# Minibinder design against RlpA

The target is a probable endolytic peptidoglycan transglycosylase, RlpA, from Actinomycetota; the sequence may cover just one domain. Its binding site consists of strands and loops drawn from both termini and the middle of the chain.

Target sequence: MGLPPGFASTGVTFEGVASWYGPGFEGNLTANGEIFDPSKFTAASKELPFGTWLYVEFQGRGVIVRINDRGPYADGRVIDLSQAAAEAIGMSGVGWVTIEILVKT

Starting binder: MDPSAKELKKLFKKLFKAIREGDPEKIKEVIEELEKAFEKFMERALEKGIISEDTFEESIEAFKAIIKFIIKRFLQ

The predicted pose of the binder on its target:
């Protein structure tokens, strides 16, 4: 596992269905009060604290995102990625991802 | 792996060991070690000008929230 400098693994992992969002949300406020920018590597989670860093992997490709939003509330989904994050891992629609909780140092 | 990442990973492994053993005093001890170690790394980043005071405070708060999340998830 080759994390970039400045991140430490907590050893906590989980997996599930991810989706993504971006179109129609540009400039809206996220749940933590930031302006949503679909070009940034961010994500929405039902329960992870705002500011949590995650390593999200889809089919061998990974991206690091920061939680700044809430949801998804649809059954079975564990995370909604920003458009840029989904594109970075080649996920076009929904996908099964593995997620590792990181801390930024 | 940088030294801060290595130390924190080791402490998280220690935390999970304490959780598996059901040792609440040890769990409390390791949480304190984690928080102290993380704060030390953030103080160093602040002194170097890599992060602002606001980022420092937010990072400490976020770290404590992550620890609470982990404890809640794995002790229930």
């Amino acid at each position: 596992m080759g994390l970039p400098p400045g991140f430490a693994s907590t050893g906590v992992t989980f997996e599930g269905v991810a989706s993504w969002y971006g179109p129609g949300f540009e400039g809206n406020l996220t749940a933590n009060g930031e302006i949503f920018d679909p070009s940034k590597f961010t994500a929405a989670s039902k329960e992870l604290p705002f500011g949590t860093w995650l390593y999200v992997e889809f089919q061998g490709r990974g991206v690091i995102v920061r939680i700044n939003d809430r949801g998804p509330y649809a059954d079975g989904r564990v995370i909604d990625l920003s458009q840029a994050a989904a594109e970075a891992i080649g996920m076009s629609g929904v996908g099964w991802v593995t997620i590792e909780i990181l801390v930024k140092t | 792996m940088d030294p801060s990442a290595k130390e924190l990973k080791k402490l998280f492994k220690k935390l999970f060991k304490a959780i598996r053993e059901g040792d609440p005093e040890k769990i409390k001890e390791v949480i304190e070690e984690l928080e102290k170690a993380f704060e030390k790394f953030m103080e160093r980043a602040l002194e170097k000008g890599i992060i602002s005071e606001d980022t420092f405070e937010e990072s400490i708060e976020a770290f404590k929230a992550i620890i609470k999340f982990i404890i809640k998830r794995f002790l229930q």

The binder has 76 residues in three helices. Its first helix lies along target Ala8, Thr10 and Val12, its second touches target Thr105, and its third covers the surface around target Pro49 and Ile101.

All structures are computed, as is every verdict on binding; nothing is measured. Each variant mutates the incumbent, the best binder so far, and is compared with it.

## 1. Position 16

p.Phe16Asn is predicted to impair binding severely. The original ring packs against target Val12, whereas the variant has no reliable pose. A small polar amide probably cannot replace that hydrophobic cover.

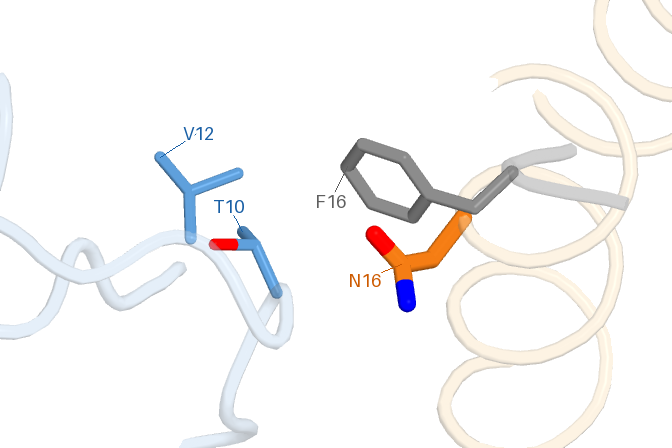
p.Phe16Asn (old side chain gray, new orange) is overlaid on the earlier pose near target Thr10 and Val12 (blue). The close-ups each come from a single predicted structure, whose polar contacts are dashed; the discussion ignores those that don't recur across predictions.

## 2. Position 8

p.Leu8Val is computed to be unfavorable. Leucine in the first helix rests on target Ala8; with valine, the docking becomes uncertain. The shorter, β-branched side chain may lack the reach and suit the helix less well.

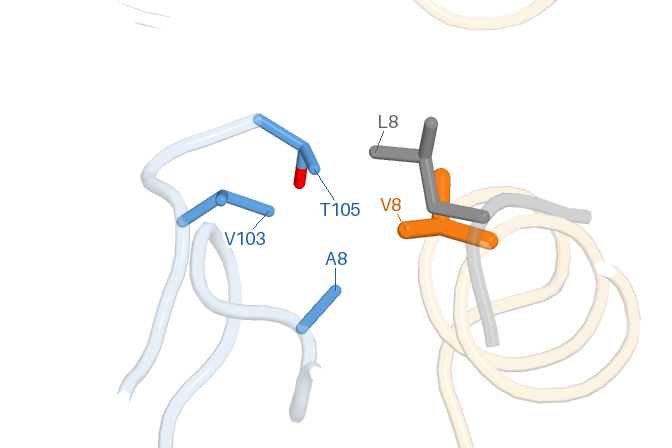
p.Leu8Val is shown with target Ala8, Val103 and Thr105.

## 3. Position 5

p.Ala5Ile brings a large predicted loss. Binder Ala5 also sits against target Ala8, and isoleucine leaves no trustworthy complex. The helix plausibly approaches too closely here for a bulky side chain.

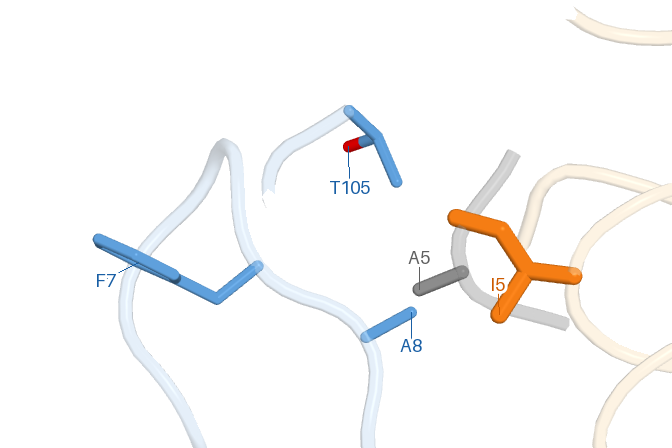
p.Ala5Ile appears beside target Phe7, Ala8 and Thr105.

## 4. Position 9

p.Lys9Leu is far inferior by the score. The lysine only grazes target Ser9, yet the variant cannot be placed with confidence. That faint contact explains little, though the site may prefer a polar group.

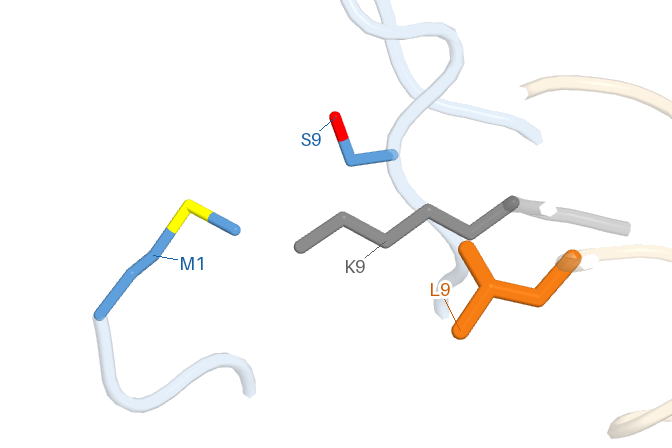
p.Lys9Leu is overlaid on the earlier pose by target Met1 and Ser9.

## 5. Position 69

p.Phe69Tyr gives a predicted gain, and this variant becomes the incumbent. Both rings pack from the third helix against target Glu47, Leu48, Pro49 and Ile101, so the contacts do not explain the difference. The added hydroxyl may suit this partly polar patch.

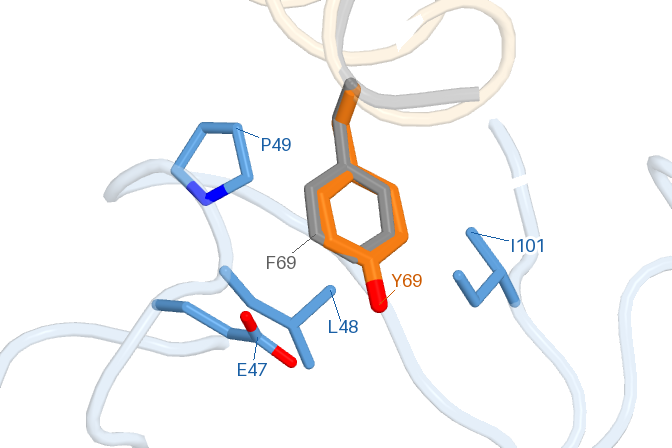
p.Phe69Tyr is shown with target Glu47, Leu48, Pro49 and Ile101.

## 6. Positions 9 and 62

Together, p.Lys9Glu and p.Ala62Val are predicted to improve binding greatly, and both carry forward. Where lysine made marginal contact, Glu9 packs on target Ala8 and Ser9 and hydrogen-bonds to the Ser9 backbone. Binder residue 62 trades a brush with target Phe50 for packing on Gly51, whose lack of a side chain may leave room for valine.

These contacts seem to outweigh the loss of binder Ser4's hydrogen bond and packing with target Thr105, and of binder Ile66's packing on target Pro49. Neither mutation can be credited alone.

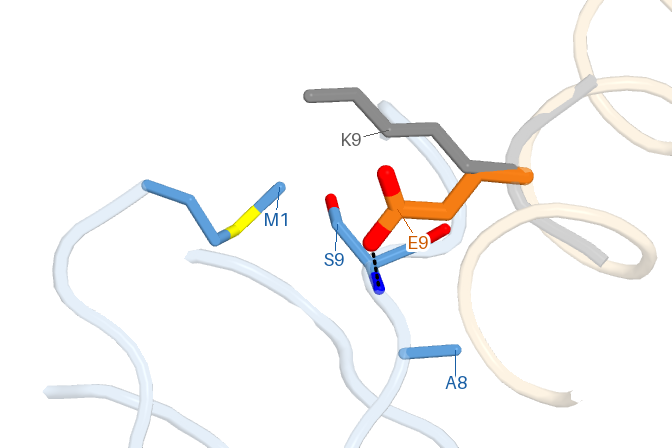
p.Lys9Glu appears beside target Met1, Ala8 and Ser9.

## 7. Positions 8 and 9

p.Leu8Ile with p.Glu9Asp is expected to hurt badly. Ile8 only skims target Ala8, Val103 and Thr105. Asp9 keeps the charge but loses the packing and backbone hydrogen bond, probably because it is one methylene shorter. Binder Phe41 replaces Met42 against target Thr105.

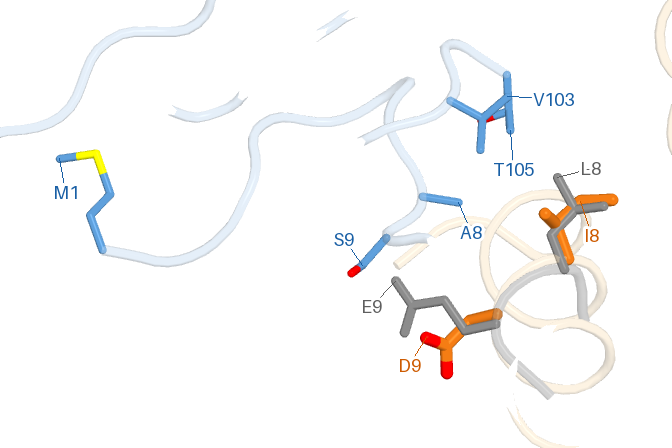
p.Glu9Asp and p.Leu8Ile are shown with target Ala8, Ser9, Val103 and Thr105.

## 8. Positions 9, 12 and 16

The combination of p.Glu9Met, p.Phe12Asp and p.Phe16Ile is computed to be highly unfavorable. No dependable pose remains. It removes the carboxylate facing target Ser9, the ring on target Thr10 and Val103, and the ring on target Val12; any of these could matter.

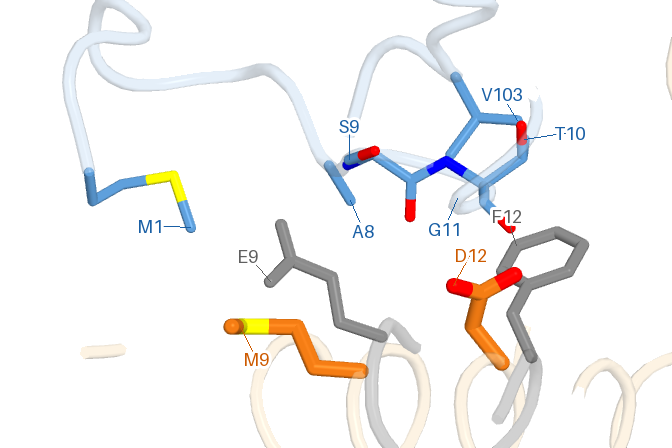
p.Phe12Asp and p.Glu9Met are overlaid on the earlier pose near target Ser9, Thr10 and Val103.

## 9. Positions 2 and 71

p.Asp2Glu plus p.Ile71Val leaves predicted binding about level, so the incumbent stands. In the N-terminal loop, Asp2 hardly touches the target, while the longer Glu2 packs on target Pro5 and hydrogen-bonds to the Gly6 backbone. Binder residue 71 makes no steady contact either way. Extra contacts need not yield a net gain.

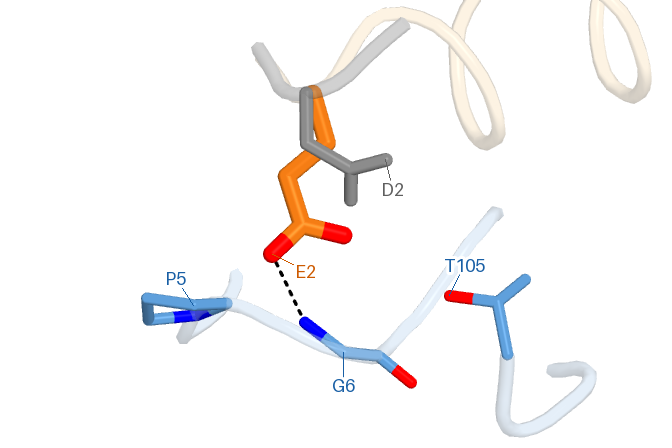
p.Asp2Glu appears with target Pro5, Gly6 and Thr105.

## 10. Positions 52 and 66

A predicted loss follows p.Ser52Thr with p.Ile66Thr. Binder loop residue 52 has no lasting target contact in either form. Ile66 packs on target Thr52, but the smaller, more polar Thr66 only brushes that residue, Pro49 and Ile101, making it the likelier cause.

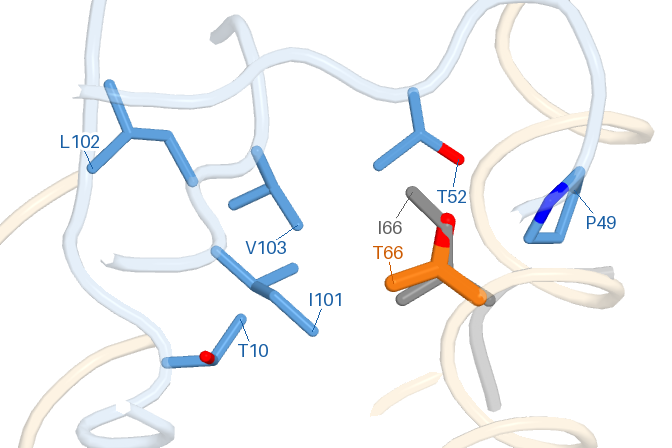
p.Ile66Thr is shown with target residues including Pro49, Thr52 and Ile101.

## 11. Positions 8 and 16

p.Leu8Glu and p.Phe16Tyr together are far inferior by the score. The original residues cover target Ala8 and Val12, and the variant docks unreliably. Adding a charge and a hydroxyl at these nonpolar contacts may be costly, though their effects are not separated.

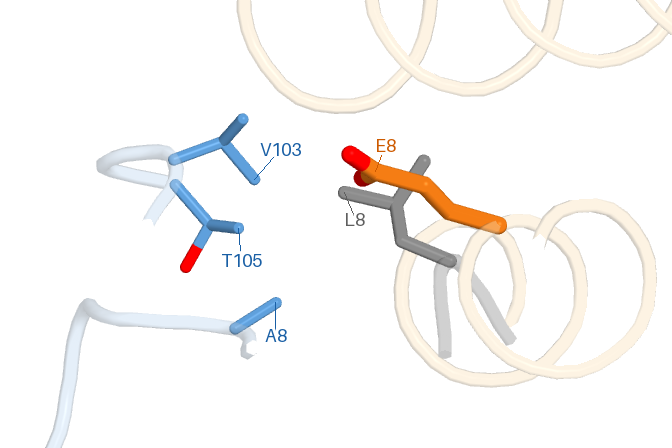
p.Leu8Glu is overlaid on the earlier pose by target Ala8, Val103 and Thr105.

## 12. Positions 38 and 70

p.Phe38Tyr with p.Ile70Thr is predicted to impair binding sharply. Phe38, in the second helix, scarcely meets target Lys104, while Ile70 packs on target Thr10 and Val12. The variant's placement is uncertain; new hydroxyls could disturb either the interface or the binder's own packing.

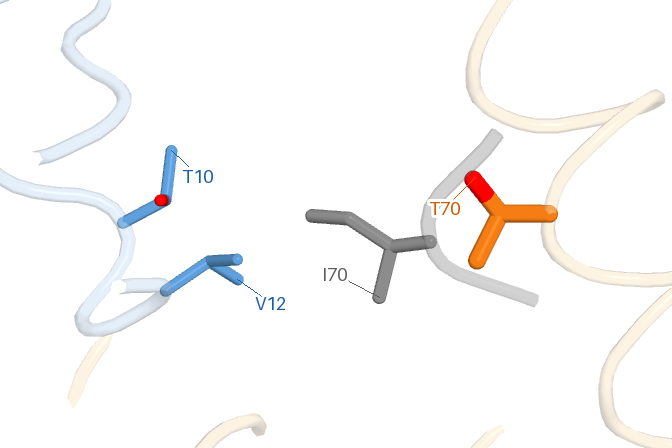
p.Ile70Thr is overlaid on the earlier pose near target Thr10 and Val12.

## 13. Positions 4 and 38

Pairing p.Ser4Ala with p.Phe38Val produces a large predicted loss. The old side chains only graze target Thr105 and Lys104, respectively, which hardly explains why no convincing pose survives. Phe38 may help support the helical bundle.

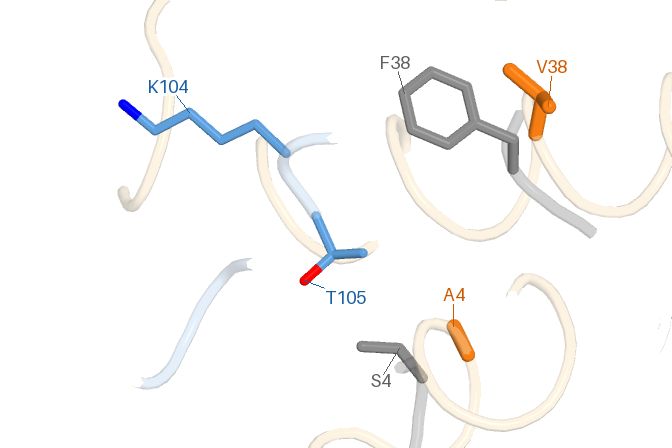
p.Phe38Val and p.Ser4Ala are overlaid on the earlier pose beside target Lys104 and Thr105.

## 14. Positions 8 and 12

p.Leu8Trp with p.Phe12Leu is expected to hurt considerably. The model no longer settles on a pose. Tryptophan may crowd target Ala8, while leucine may underfill the space over target Thr10 and Val103. Staying hydrophobic is apparently not enough.

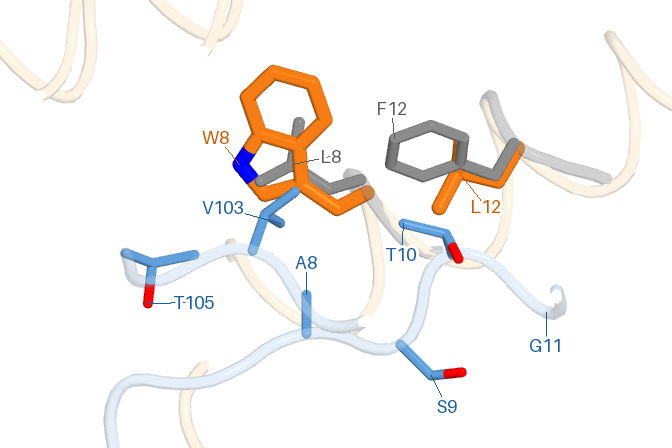
p.Phe12Leu and p.Leu8Trp are overlaid on the earlier pose near target Ala8, Thr10 and Val103.

## 15. Position 59

p.Ser59Leu is computed to be strongly unfavorable. Ser59, in the third helix, has no steady target contact, yet leucine leaves the docking in doubt. The contacts offer no explanation, though crowding is possible.

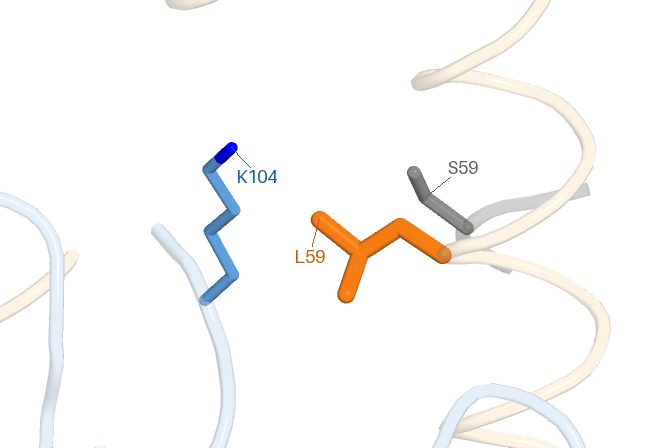
p.Ser59Leu is overlaid on the earlier pose by target Lys104.

## 16. Position 1

p.Met1Asp is roughly neutral by the score and is not kept. Neither terminal residue engages the target consistently. Binder Tyr69 loses its packing on target Pro49 without evident cost.

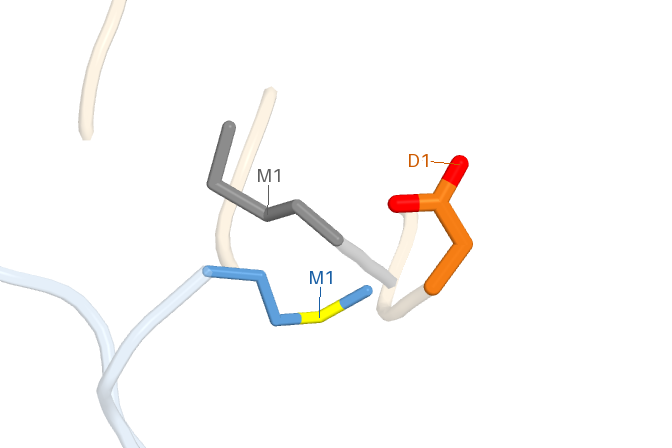
p.Met1Asp is shown with target Met1.

## 17. Position 54

With p.Asp54Ala, predicted binding barely changes, and the incumbent stays. This third-helix position makes no stable target contact before or after. Binder Asp2 and Ser4 gain hydrogen bonds to target Thr105, to no clear benefit.

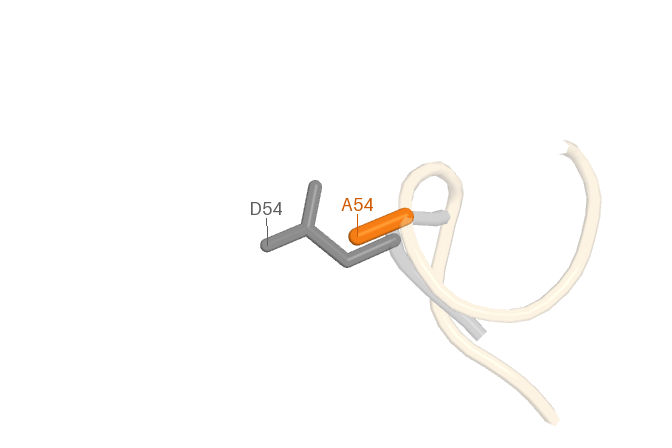
p.Asp54Ala is shown with no target residue close enough to draw.

## 18. Positions 12 and 69

p.Phe12Tyr plus p.Tyr69Met is far inferior by the score. The variant lacks a credible pose. A hydroxyl may fit poorly against target Thr10 and Val103, and flexible methionine may not replace the ring spanning target Glu47 to Pro49 and Ile101.

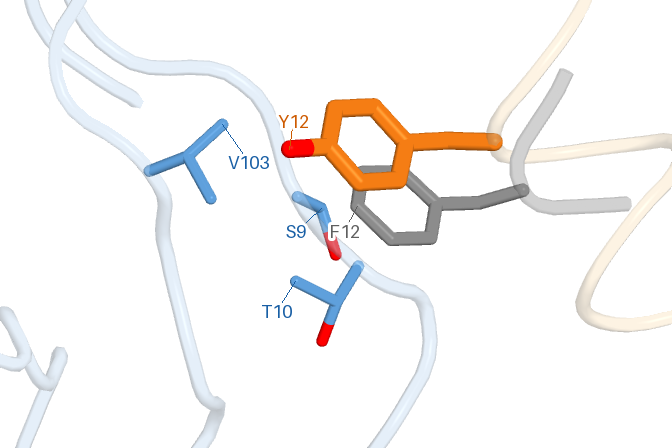
p.Phe12Tyr is overlaid on the earlier pose near target Ser9, Thr10 and Val103.

## 19. Positions 2, 41 and 53

p.Asp2Glu, p.Phe41Val and p.Glu53Lys are jointly predicted to improve binding, and all enter the incumbent. Val41, in the second helix, packs on target Thr105, where Phe41 had no steady contact. Glu2 only skims target Pro5, Gly6 and Thr105, and binder residue 53 still makes no lasting contact. The new packing is a plausible contributor, but no variant isolates it.

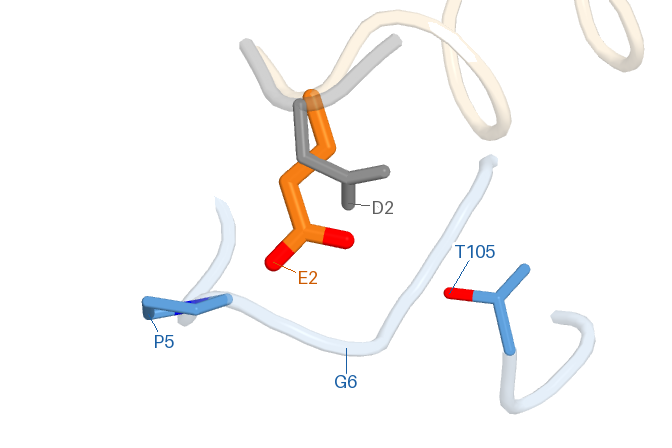
p.Asp2Glu appears beside target Pro5, Gly6 and Thr105.

## The resulting design

Variant 19 is the best overall, with a confidently modelled interface and a large predicted gain over the start. It carries p.Asp2Glu, p.Lys9Glu, p.Phe41Val, p.Glu53Lys, p.Ala62Val and p.Phe69Tyr.

Final binder: MEPSAKELEKLFKKLFKAIREGDPEKIKEVIEELEKAFEKVMERALEKGIISKDTFEESIEVFKAIIKYIIKRFLQ

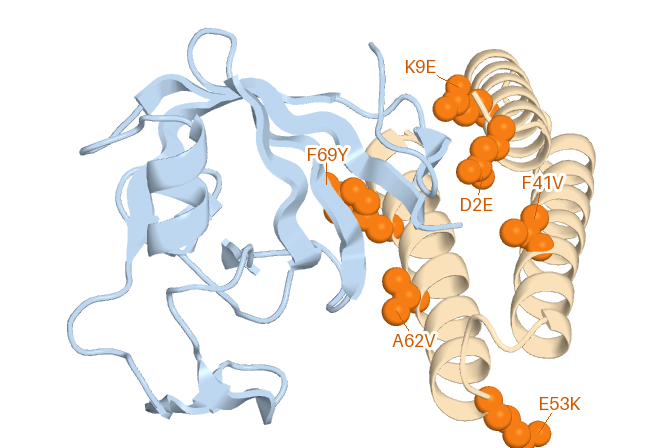
The final complex shows the target in pale blue, the binder in pale orange and the mutated side chains as orange spheres.

## What the target wants

The predictions favor a closely fitted, mostly hydrophobic interface. In the binder's first helix, small Ala5 and medium-sized Leu8 meet target Ala8, Phe12 covers target Thr10 and Val103, and Phe16 covers target Val12. Glutamate at binder position 9 supplies a polar group long enough to reach the target Ser9 backbone.

In the third helix, the predictions favor tyrosine at 69 over target Leu48, Pro49 and Ile101. Nonpolar residues complete the surface: binder Val62 on target Gly51, Phe63 on Val103, Ala65 on Pro49, Ile66 on Thr52, and Ile70 and Phe74 on Val12. From the second helix, Val41 and Met42 meet target Thr105. Binder positions 63, 65, 74 and 42 are never varied, and several others change only in combination.

The predictions argue against bulk at binder positions 5 and 59, reshaping Leu8, shorter or nonpolar replacements for Glu9, and smaller or more polar residues at 12, 16, 66 and 70. Binder Phe38 also seems worth keeping despite its slight contact with the target.